Client: An arginine on one of the target's helices stands out at this site, offering both a positive charge and a long carbon stem. The target is ferrous iron transport protein A from a Chloroflexaceae bacterium.

The target sequence is: MSDTPQPAPSSPLIPLSLIACGQWVRVRDVTADAKSSHRLQDLGIVRGARLRMVQDDGRLLLVAVGDTRIGLARGLAQRVRVQIEEECAA

The starting design, a 90-residue helical minibinder, is: SVEDELLNILDPIFQILKKYKDRELIKVIYEIAAYLFEKNMKEMEKAFKKLKKLLKKSNIPKKDKKRARKLIKKGMKLMKKFEKEMAKQQ

This is the structural model for those sequences.
Amino acid sequence: MSDTPQPAPSSPLIPLSLIACGQWVRVRDVTADAKSSHRLQDLGIVRGARLRMVQDDGRLLLVAVGDTRIGLARGLAQRVRVQIEEECAA
Amino acid sequence: SVEDELLNILDPIFQILKKYKDRELIKVIYEIAAYLFEKNMKEMEKAFKKLKKLLKKSNIPKKDKKRARKLIKKGMKLMKKFEKEMAKQQ
């Protein structure tokens, strides 16, 4: 892969633990161990999933996955890499 | 890991700064995380310096500025340590 300059990326890849309340994100990667990844998968937190950051009290992140609100420990959320999406009318 | 150590510095910076709703500060925090995932130490260092400069100009209470600046300096020192270690492996 060359280092040819590219147009500015539309959104950076960041850990879920750094997402502000009210933002919509798309899951791009999960870097947790197998046990934690399986737990996240059971909760619908998988590559391609769309999440909304509902609340962050400093210890627990509350995210919305569809109609369900899921509480995630910060250490686990740190393993979920996301991209911020604009609030989309569709 | 290097990634974990830097994220453990970046997270408390975010926790301090997120309540002041300064979009420029948060955007730079996101840039740092993105460059960390890309392993782009040069751009990450530039982003840390930008964060420090923006923090100095910000309208954030003195106590929180001091806490965040201390963490920023710790992160910059950690980056230099890892940069030296990577150079030795070559």

How does it sit on the target?

Consultant: Every structure and verdict here comes from computation, with no binding measured. That arginine, Arg74, forms a salt bridge with the binder's Asp11. The binder's first helix also meets the target's Asp56, Gln78, Arg79 and Arg81, while its second covers a largely nonpolar loop from Pro12 to Leu18. Each replacement is made in the binder and judged against the template, the best design so far.

Client: What happens with glutamate 3 to tryptophan and glutamine 15 to threonine?

Consultant: Predicted affinity decreases sharply, and no reliable complex emerges. In the template, Glu3 pairs with the target's Arg81 and Gln15 hydrogen-bonds to its Asp56. Either loss could matter.

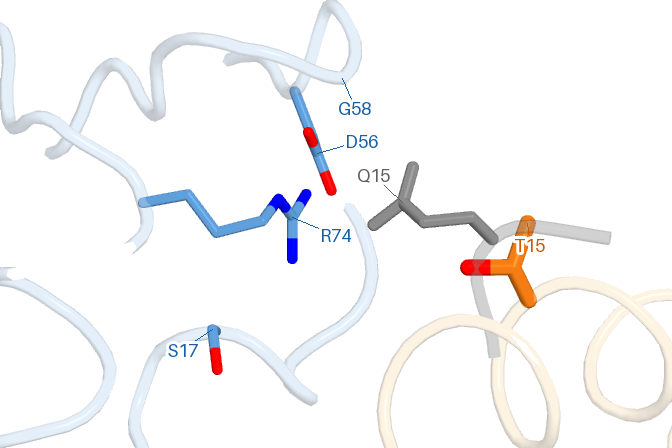
Glutamine 15 to threonine near the target's Asp56, Gly58 and Arg74, with the old side chain gray, the new one orange and target residues blue. Throughout, dashed lines are the polar contacts of just the one model drawn; a bond that most other predictions lack is treated as absent in the text.

Client: And glutamine 15 to leucine?

Consultant: This design is predicted to bind more tightly and becomes the template. The hydrogen bond to the target's Asp56 gives way to packing against its Gly58 and Arg74, probably because leucine suits the exposed glycine backbone and arginine stem. The binder's Asp11 also gains hydrogen bonds to the target's Ser17 and Gln78.

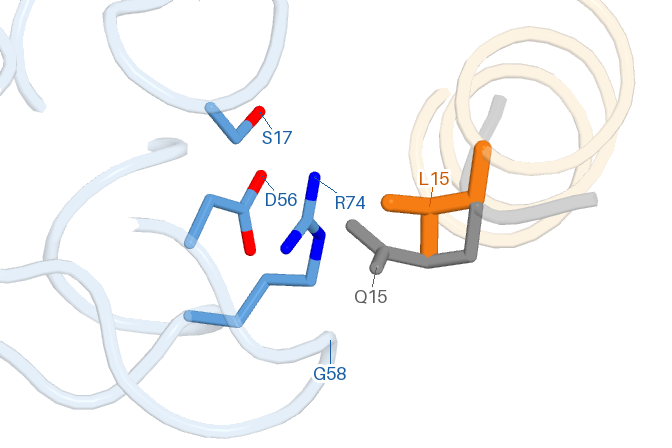
Glutamine 15 to leucine beside the target's Asp56, Gly58 and Arg74.

Client: What about aspartate 11 to glutamate?

Consultant: It is expected to be a much weaker binder. Glutamate keeps the bonds to the target's Ser17, Gln78 and Arg74, and even reaches its Leu18, so the contacts explain little. The extra carbon may strain a closely fitted polar network.

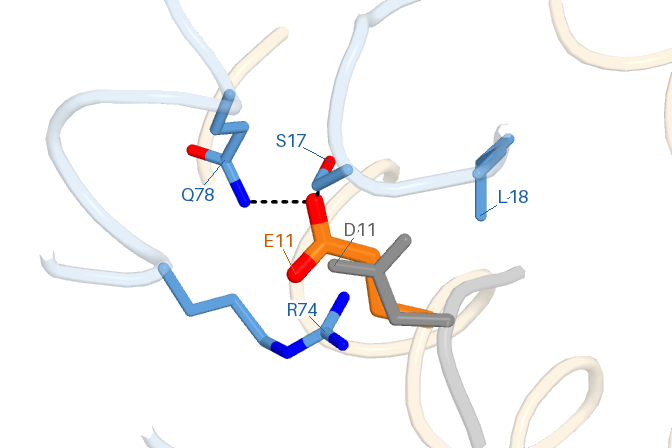
Aspartate 11 to glutamate among the target's Ser17, Leu18, Arg74 and Gln78.

Client: How about leucine 15 to glutamate with phenylalanine 37 to threonine?

Consultant: Predicted affinity decreases greatly, with no trustworthy placement. Both replacements remove nonpolar side chains from the first two helices: Leu15 rests against the target's Gly58 and Arg74, and Phe37 against its Leu13, Ile14, Pro15 and Arg81. Their effects cannot be separated.

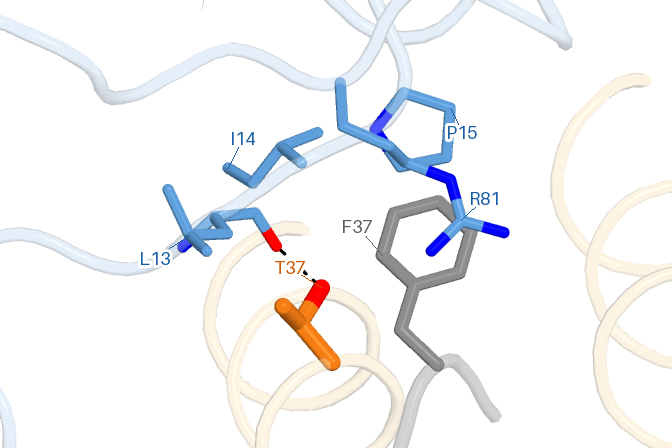
Phenylalanine 37 to threonine by the target's Leu13, Ile14, Pro15 and Arg81.

Client: Leucine 7 to glutamine, together with alanine 34 to methionine?

Consultant: The design is predicted to bind far more weakly. Leu7 lies against the target's Pro15 and Gln78, which glutamine only grazes. Met34 settles against the target's Pro12 more than alanine does, but the binder's Phe37 loses the target's Ile14 and Pro15. Either replacement may contribute.

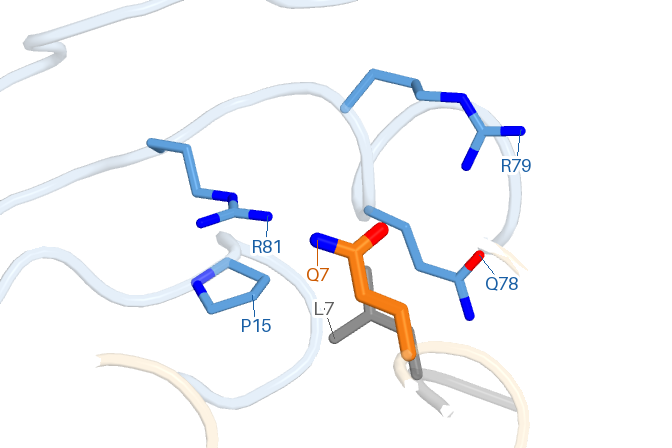
Leucine 7 to glutamine near the target's Pro15, Gln78, Arg79 and Arg81.

Client: What does leucine 15 to methionine do?

Consultant: Predicted affinity decreases. Methionine still meets the target's Gly58 and Arg74, though the binder's Leu7 slips off the target's Pro15. A flexible, unbranched chain may fit less snugly than leucine.

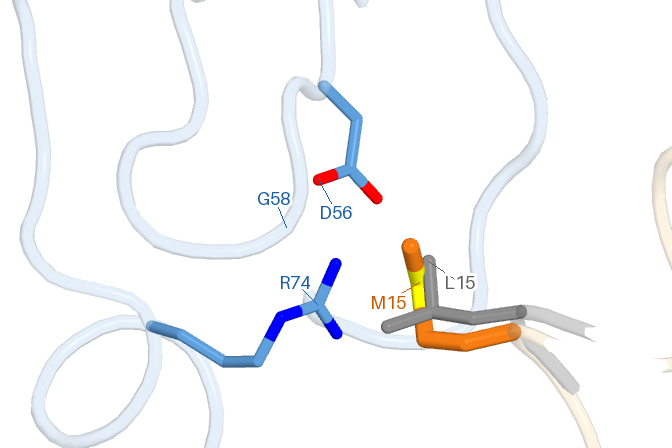
Leucine 15 to methionine beside the target's Asp56, Gly58 and Arg74.

Client: And leucine 7 to asparagine?

Consultant: A far weaker binder is expected. The short polar side chain hardly reaches the target's Pro15 and Gln78. On the binder's second helix, Ala33 and Phe37 also lose that proline, and Phe37 loses the target's Ile14. Leucine seemingly helps both helices seat together.

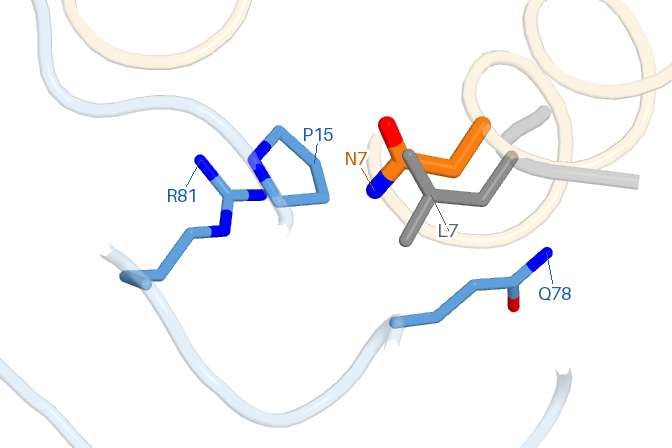
Leucine 7 to asparagine near the target's Pro15, Gln78 and Arg81.

Client: How does leucine 15 to aspartate fare?

Consultant: Predicted affinity decreases steeply, and the binder finds no convincing position. Aspartate removes the nonpolar cover for the target's Gly58 and Arg74. It might attract that arginine, but it also brings negative charge near the target's Asp56 and favors helices less than leucine does.

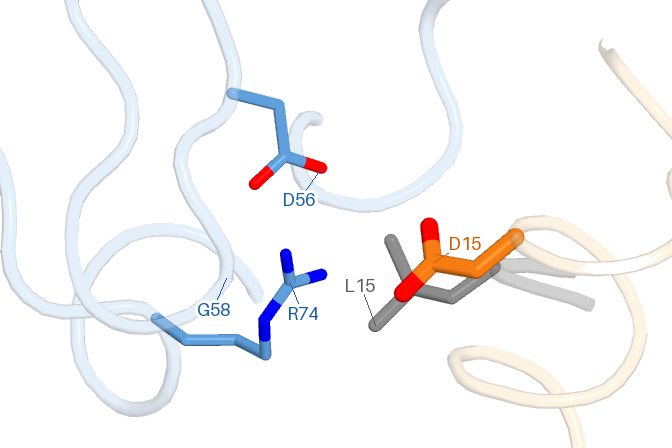
Leucine 15 to aspartate by the target's Asp56, Gly58 and Arg74.

Client: What of leucine 7 to tyrosine with glutamate 43 to arginine?

Consultant: This one is predicted to bind much more weakly. Tyrosine keeps the target's Pro15 but leaves its Gln78 and hydrogen-bonds to its Arg81, which loses the salt bridge with the binder's Glu3. Position 43, on the third helix, makes no lasting contact either way. The bulky ring is the likelier cause, though it is not isolated.

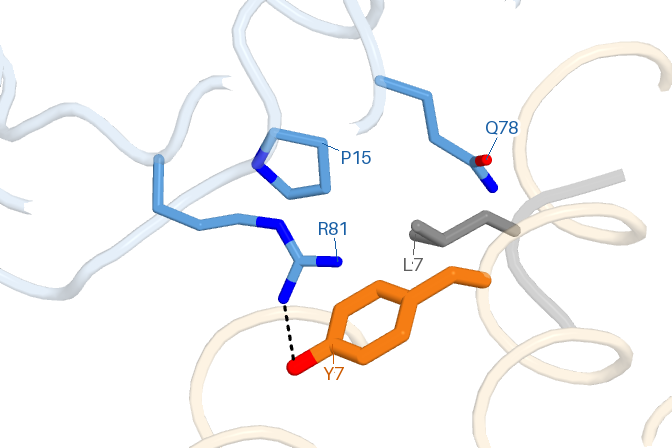
Leucine 7 to tyrosine among the target's Pro15, Gln78 and Arg81.

Client: Phenylalanine 37 to histidine?

Consultant: It is expected to be a weaker binder. Histidine holds the target's Leu13 and Arg81 but gives up its Ile14 and Pro15, and the binder's Leu7 loses the target's Gln78. A smaller, more polar ring probably covers this oily patch less well.

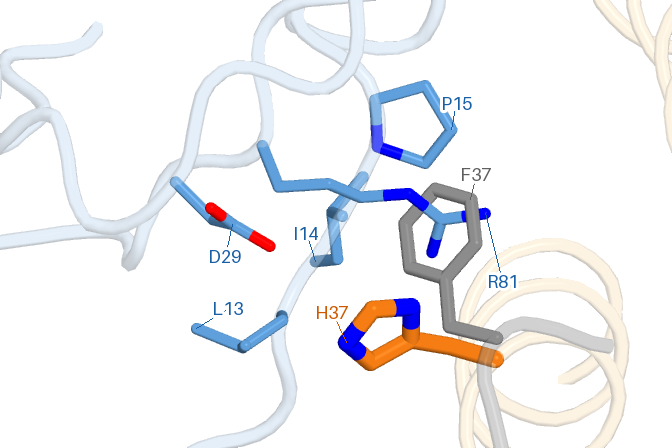
Phenylalanine 37 to histidine near the target's Leu13, Ile14, Pro15 and Arg81.

Client: And alanine 33 to glycine with glutamate 38 to lysine?

Consultant: Predicted affinity decreases. Ala33 sets its methyl group against the target's Pro15, which glycine merely brushes, and the binder's Tyr30 shifts from the target's Leu18 toward its Ile19 and Ala20. Position 38 has no persistent contact before or after. Lost packing and a looser helix are plausible causes, but the charge reversal could contribute.

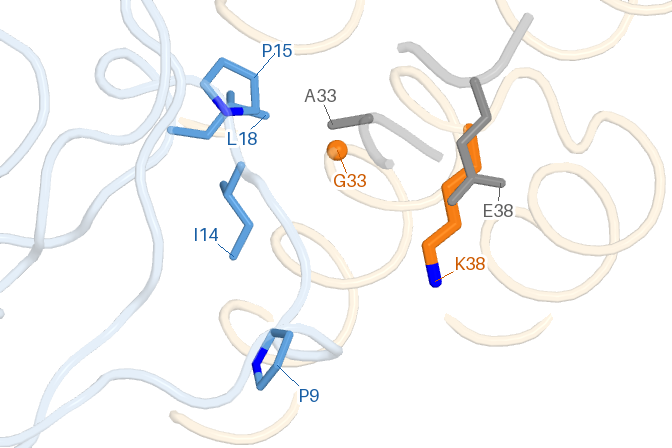
Alanine 33 to glycine and glutamate 38 to lysine, with the target's Ile14, Pro15 and Leu18.

Client: What about leucine 15 to alanine plus phenylalanine 37 to methionine?

Consultant: The design is predicted to bind far more weakly, with no dependable arrangement. Alanine offers the target's Gly58 and Arg74 much less surface, and methionine lacks the flat ring that covers its Leu13 to Pro15. Staying nonpolar is apparently not enough, at one position or both.

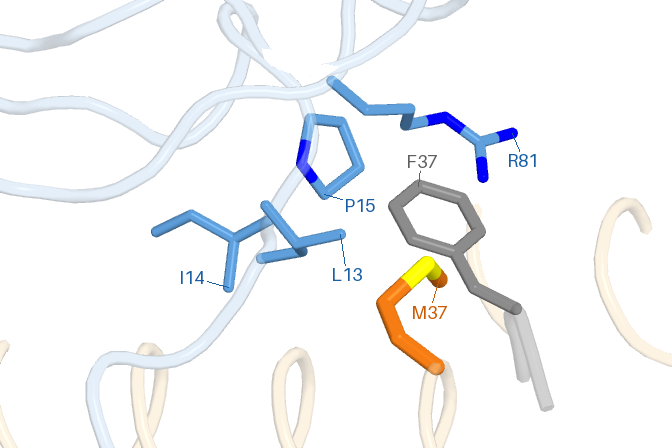
Phenylalanine 37 to methionine by the target's Leu13, Ile14, Pro15 and Arg81.

Client: Asparagine 40 to aspartate and glutamate 45 to glycine?

Consultant: Predicted affinity is essentially unchanged, and the template stays. Position 40 lies in a binder loop and 45 in the third helix, and neither consistently touches the target before or after.

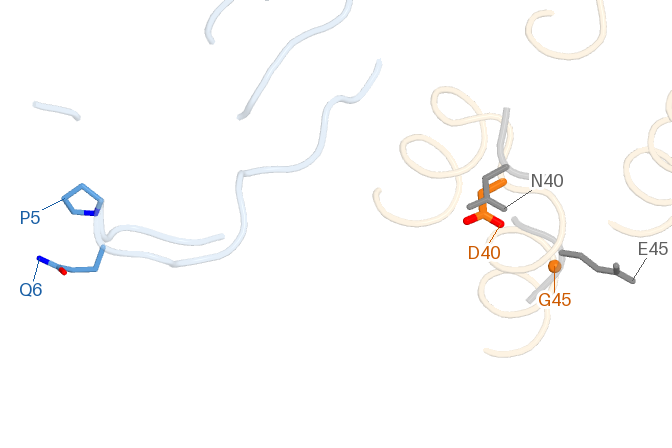
Asparagine 40 to aspartate and glutamate 45 to glycine, with the target's Pro5 and Gln6.

Client: What happens with lysine 18 to proline?

Consultant: A much weaker binder is expected, and its placement is uncertain. Lysine's salt bridge with the target's Asp56 cannot survive. Proline also lacks the backbone hydrogen a helix needs, so it may distort the binder's first helix.

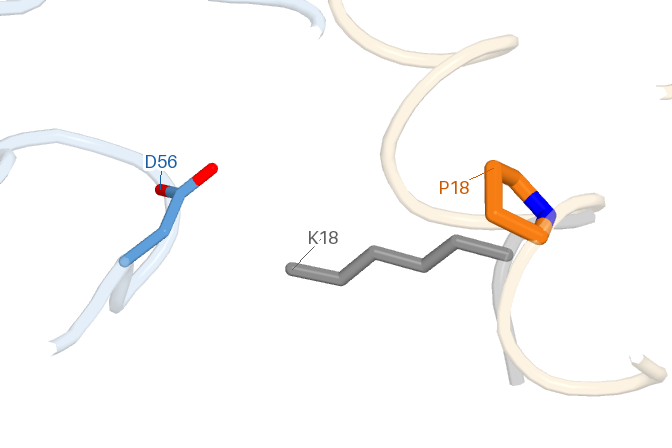
Lysine 18 to proline, laid onto the template's pose near the target's Asp56.

Client: And tyrosine 30 to glutamine with glutamate 83 to lysine?

Consultant: Predicted affinity increases, and both replacements enter the template. Glutamine gives up tyrosine's packing against the target's Leu18 and Ile84, keeps its Ile14 and the hydrogen bond to its Leu18 backbone, and hydrogen-bonds to its Gln23. A slim amide may suit this partly polar edge. Elsewhere, the binder's Ala34 gains the target's Pro12, while some first-helix contacts go, including the salt bridge from Lys18. Position 83, on the fourth helix, has no regular contact, but neither replacement can take sole credit.

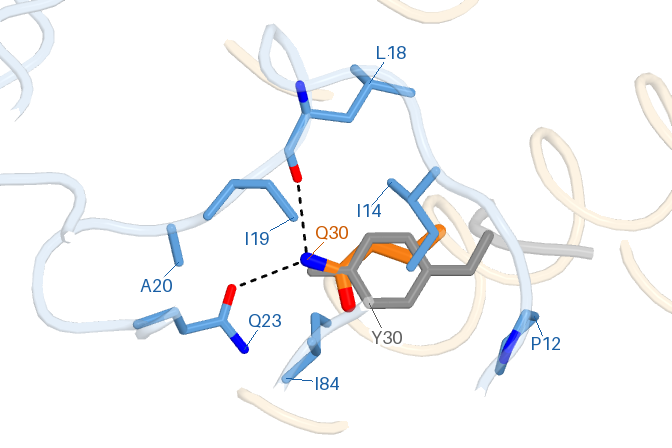
Tyrosine 30 to glutamine among the target's Ile14, Leu18, Gln23 and Ile84.

Client: How about leucine 15 to tyrosine?

Consultant: It is predicted to bind more weakly. The ring keeps the target's Gly58 but not its Arg74, and the binder's Asp11 loses its hydrogen bond to the target's Ser17. Tyrosine may be too large to sit beside that network.

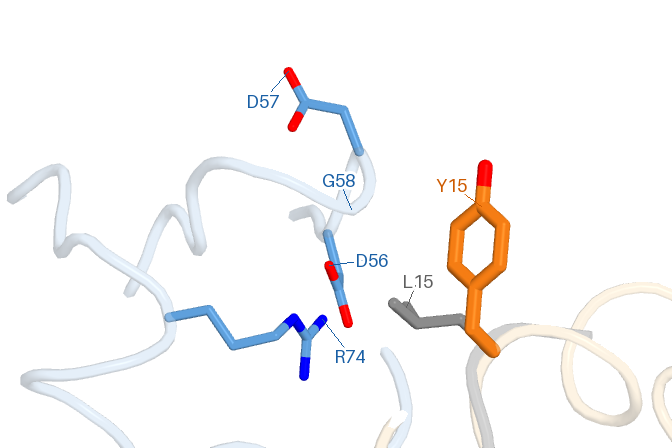
Leucine 15 to tyrosine beside the target's Asp56, Gly58 and Arg74.

Client: Leucine 54 to methionine?

Consultant: Predicted affinity holds about level, so leucine stays. This third-helix position is away from the target with either side chain.

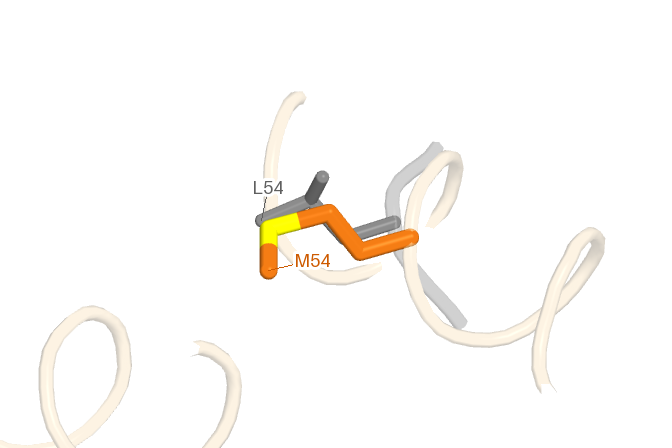
Leucine 54 to methionine, with no target residue close enough to draw.

Client: What does aspartate 4 to tyrosine do?

Consultant: The design is expected to bind about as well, and the template stands. A salt bridge with the target's Arg79 is exchanged for ring contact with its Gln78 and Arg79, apparently an even trade.

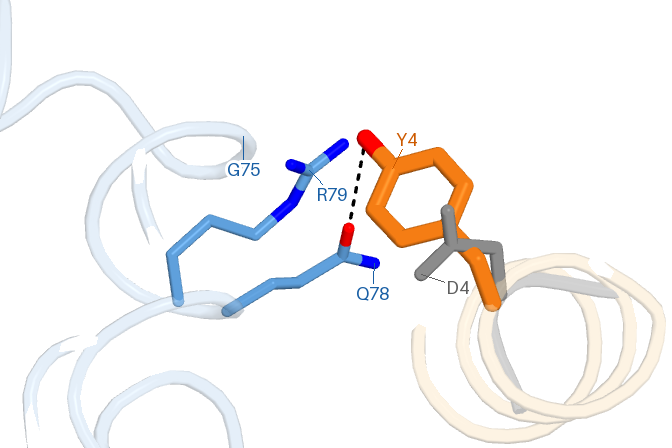
Aspartate 4 to tyrosine near the target's Gly75, Gln78 and Arg79.

Client: And lysine 18 to alanine?

Consultant: Predicted affinity hardly moves, and lysine is retained. Alanine drops the hydrogen bond that this template makes to the target's Asp56 backbone, so that bond seems dispensable. This suggests proline's cost comes from disturbing the helix, although the templates differ.

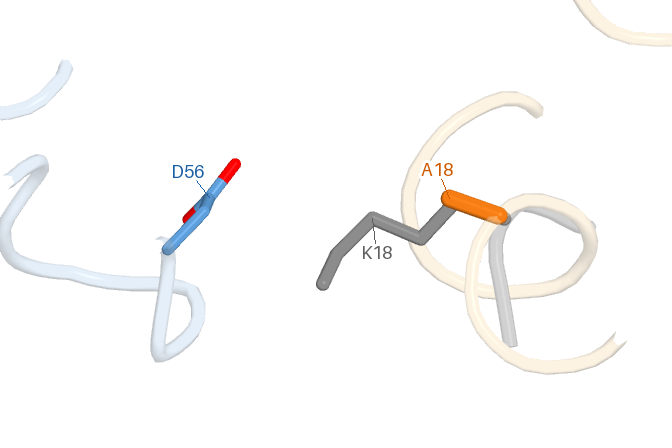
Lysine 18 to alanine near the target's Asp56.

Client: Which design comes out best overall?

Consultant: The one carrying glutamine 15 to leucine, tyrosine 30 to glutamine and glutamate 83 to lysine. It is predicted to bind far more tightly than the start, with a confidently modelled interface.

Its sequence is: SVEDELLNILDPIFLILKKYKDRELIKVIQEIAAYLFEKNMKEMEKAFKKLKKLLKKSNIPKKDKKRARKLIKKGMKLMKKFKKEMAKQQ

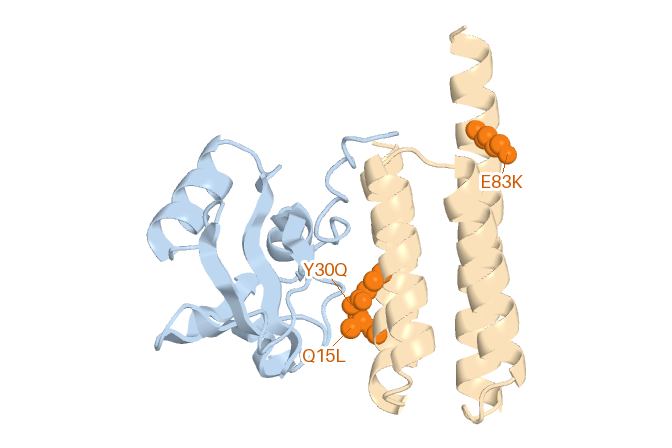
The final complex, with the target pale blue, the binder pale orange and side chains differing from the start as orange spheres.

Client: So what does this target want from a binder?

Consultant: On the binder's first helix, the predictions favor leucine at 7 against the target's Gln78, aspartate at 11 among its Ser17, Arg74 and Gln78, and leucine at 15 against its Gly58 and Arg74. On the second helix, they favor phenylalanine at 37 over the target's Leu13 to Pro15. With less certainty, they favor alanine at 33 and glutamine at 30, the latter accompanied by Lys83. Binder positions 4, 40, 45 and 54 tolerate the replacements tried, and 18 accepts alanine. The predictions argue against lengthening Asp11, putting polar or bulky side chains at 7, placing aspartate or a ring at 15, making the ring at 37 more polar, or interrupting the first helix with proline.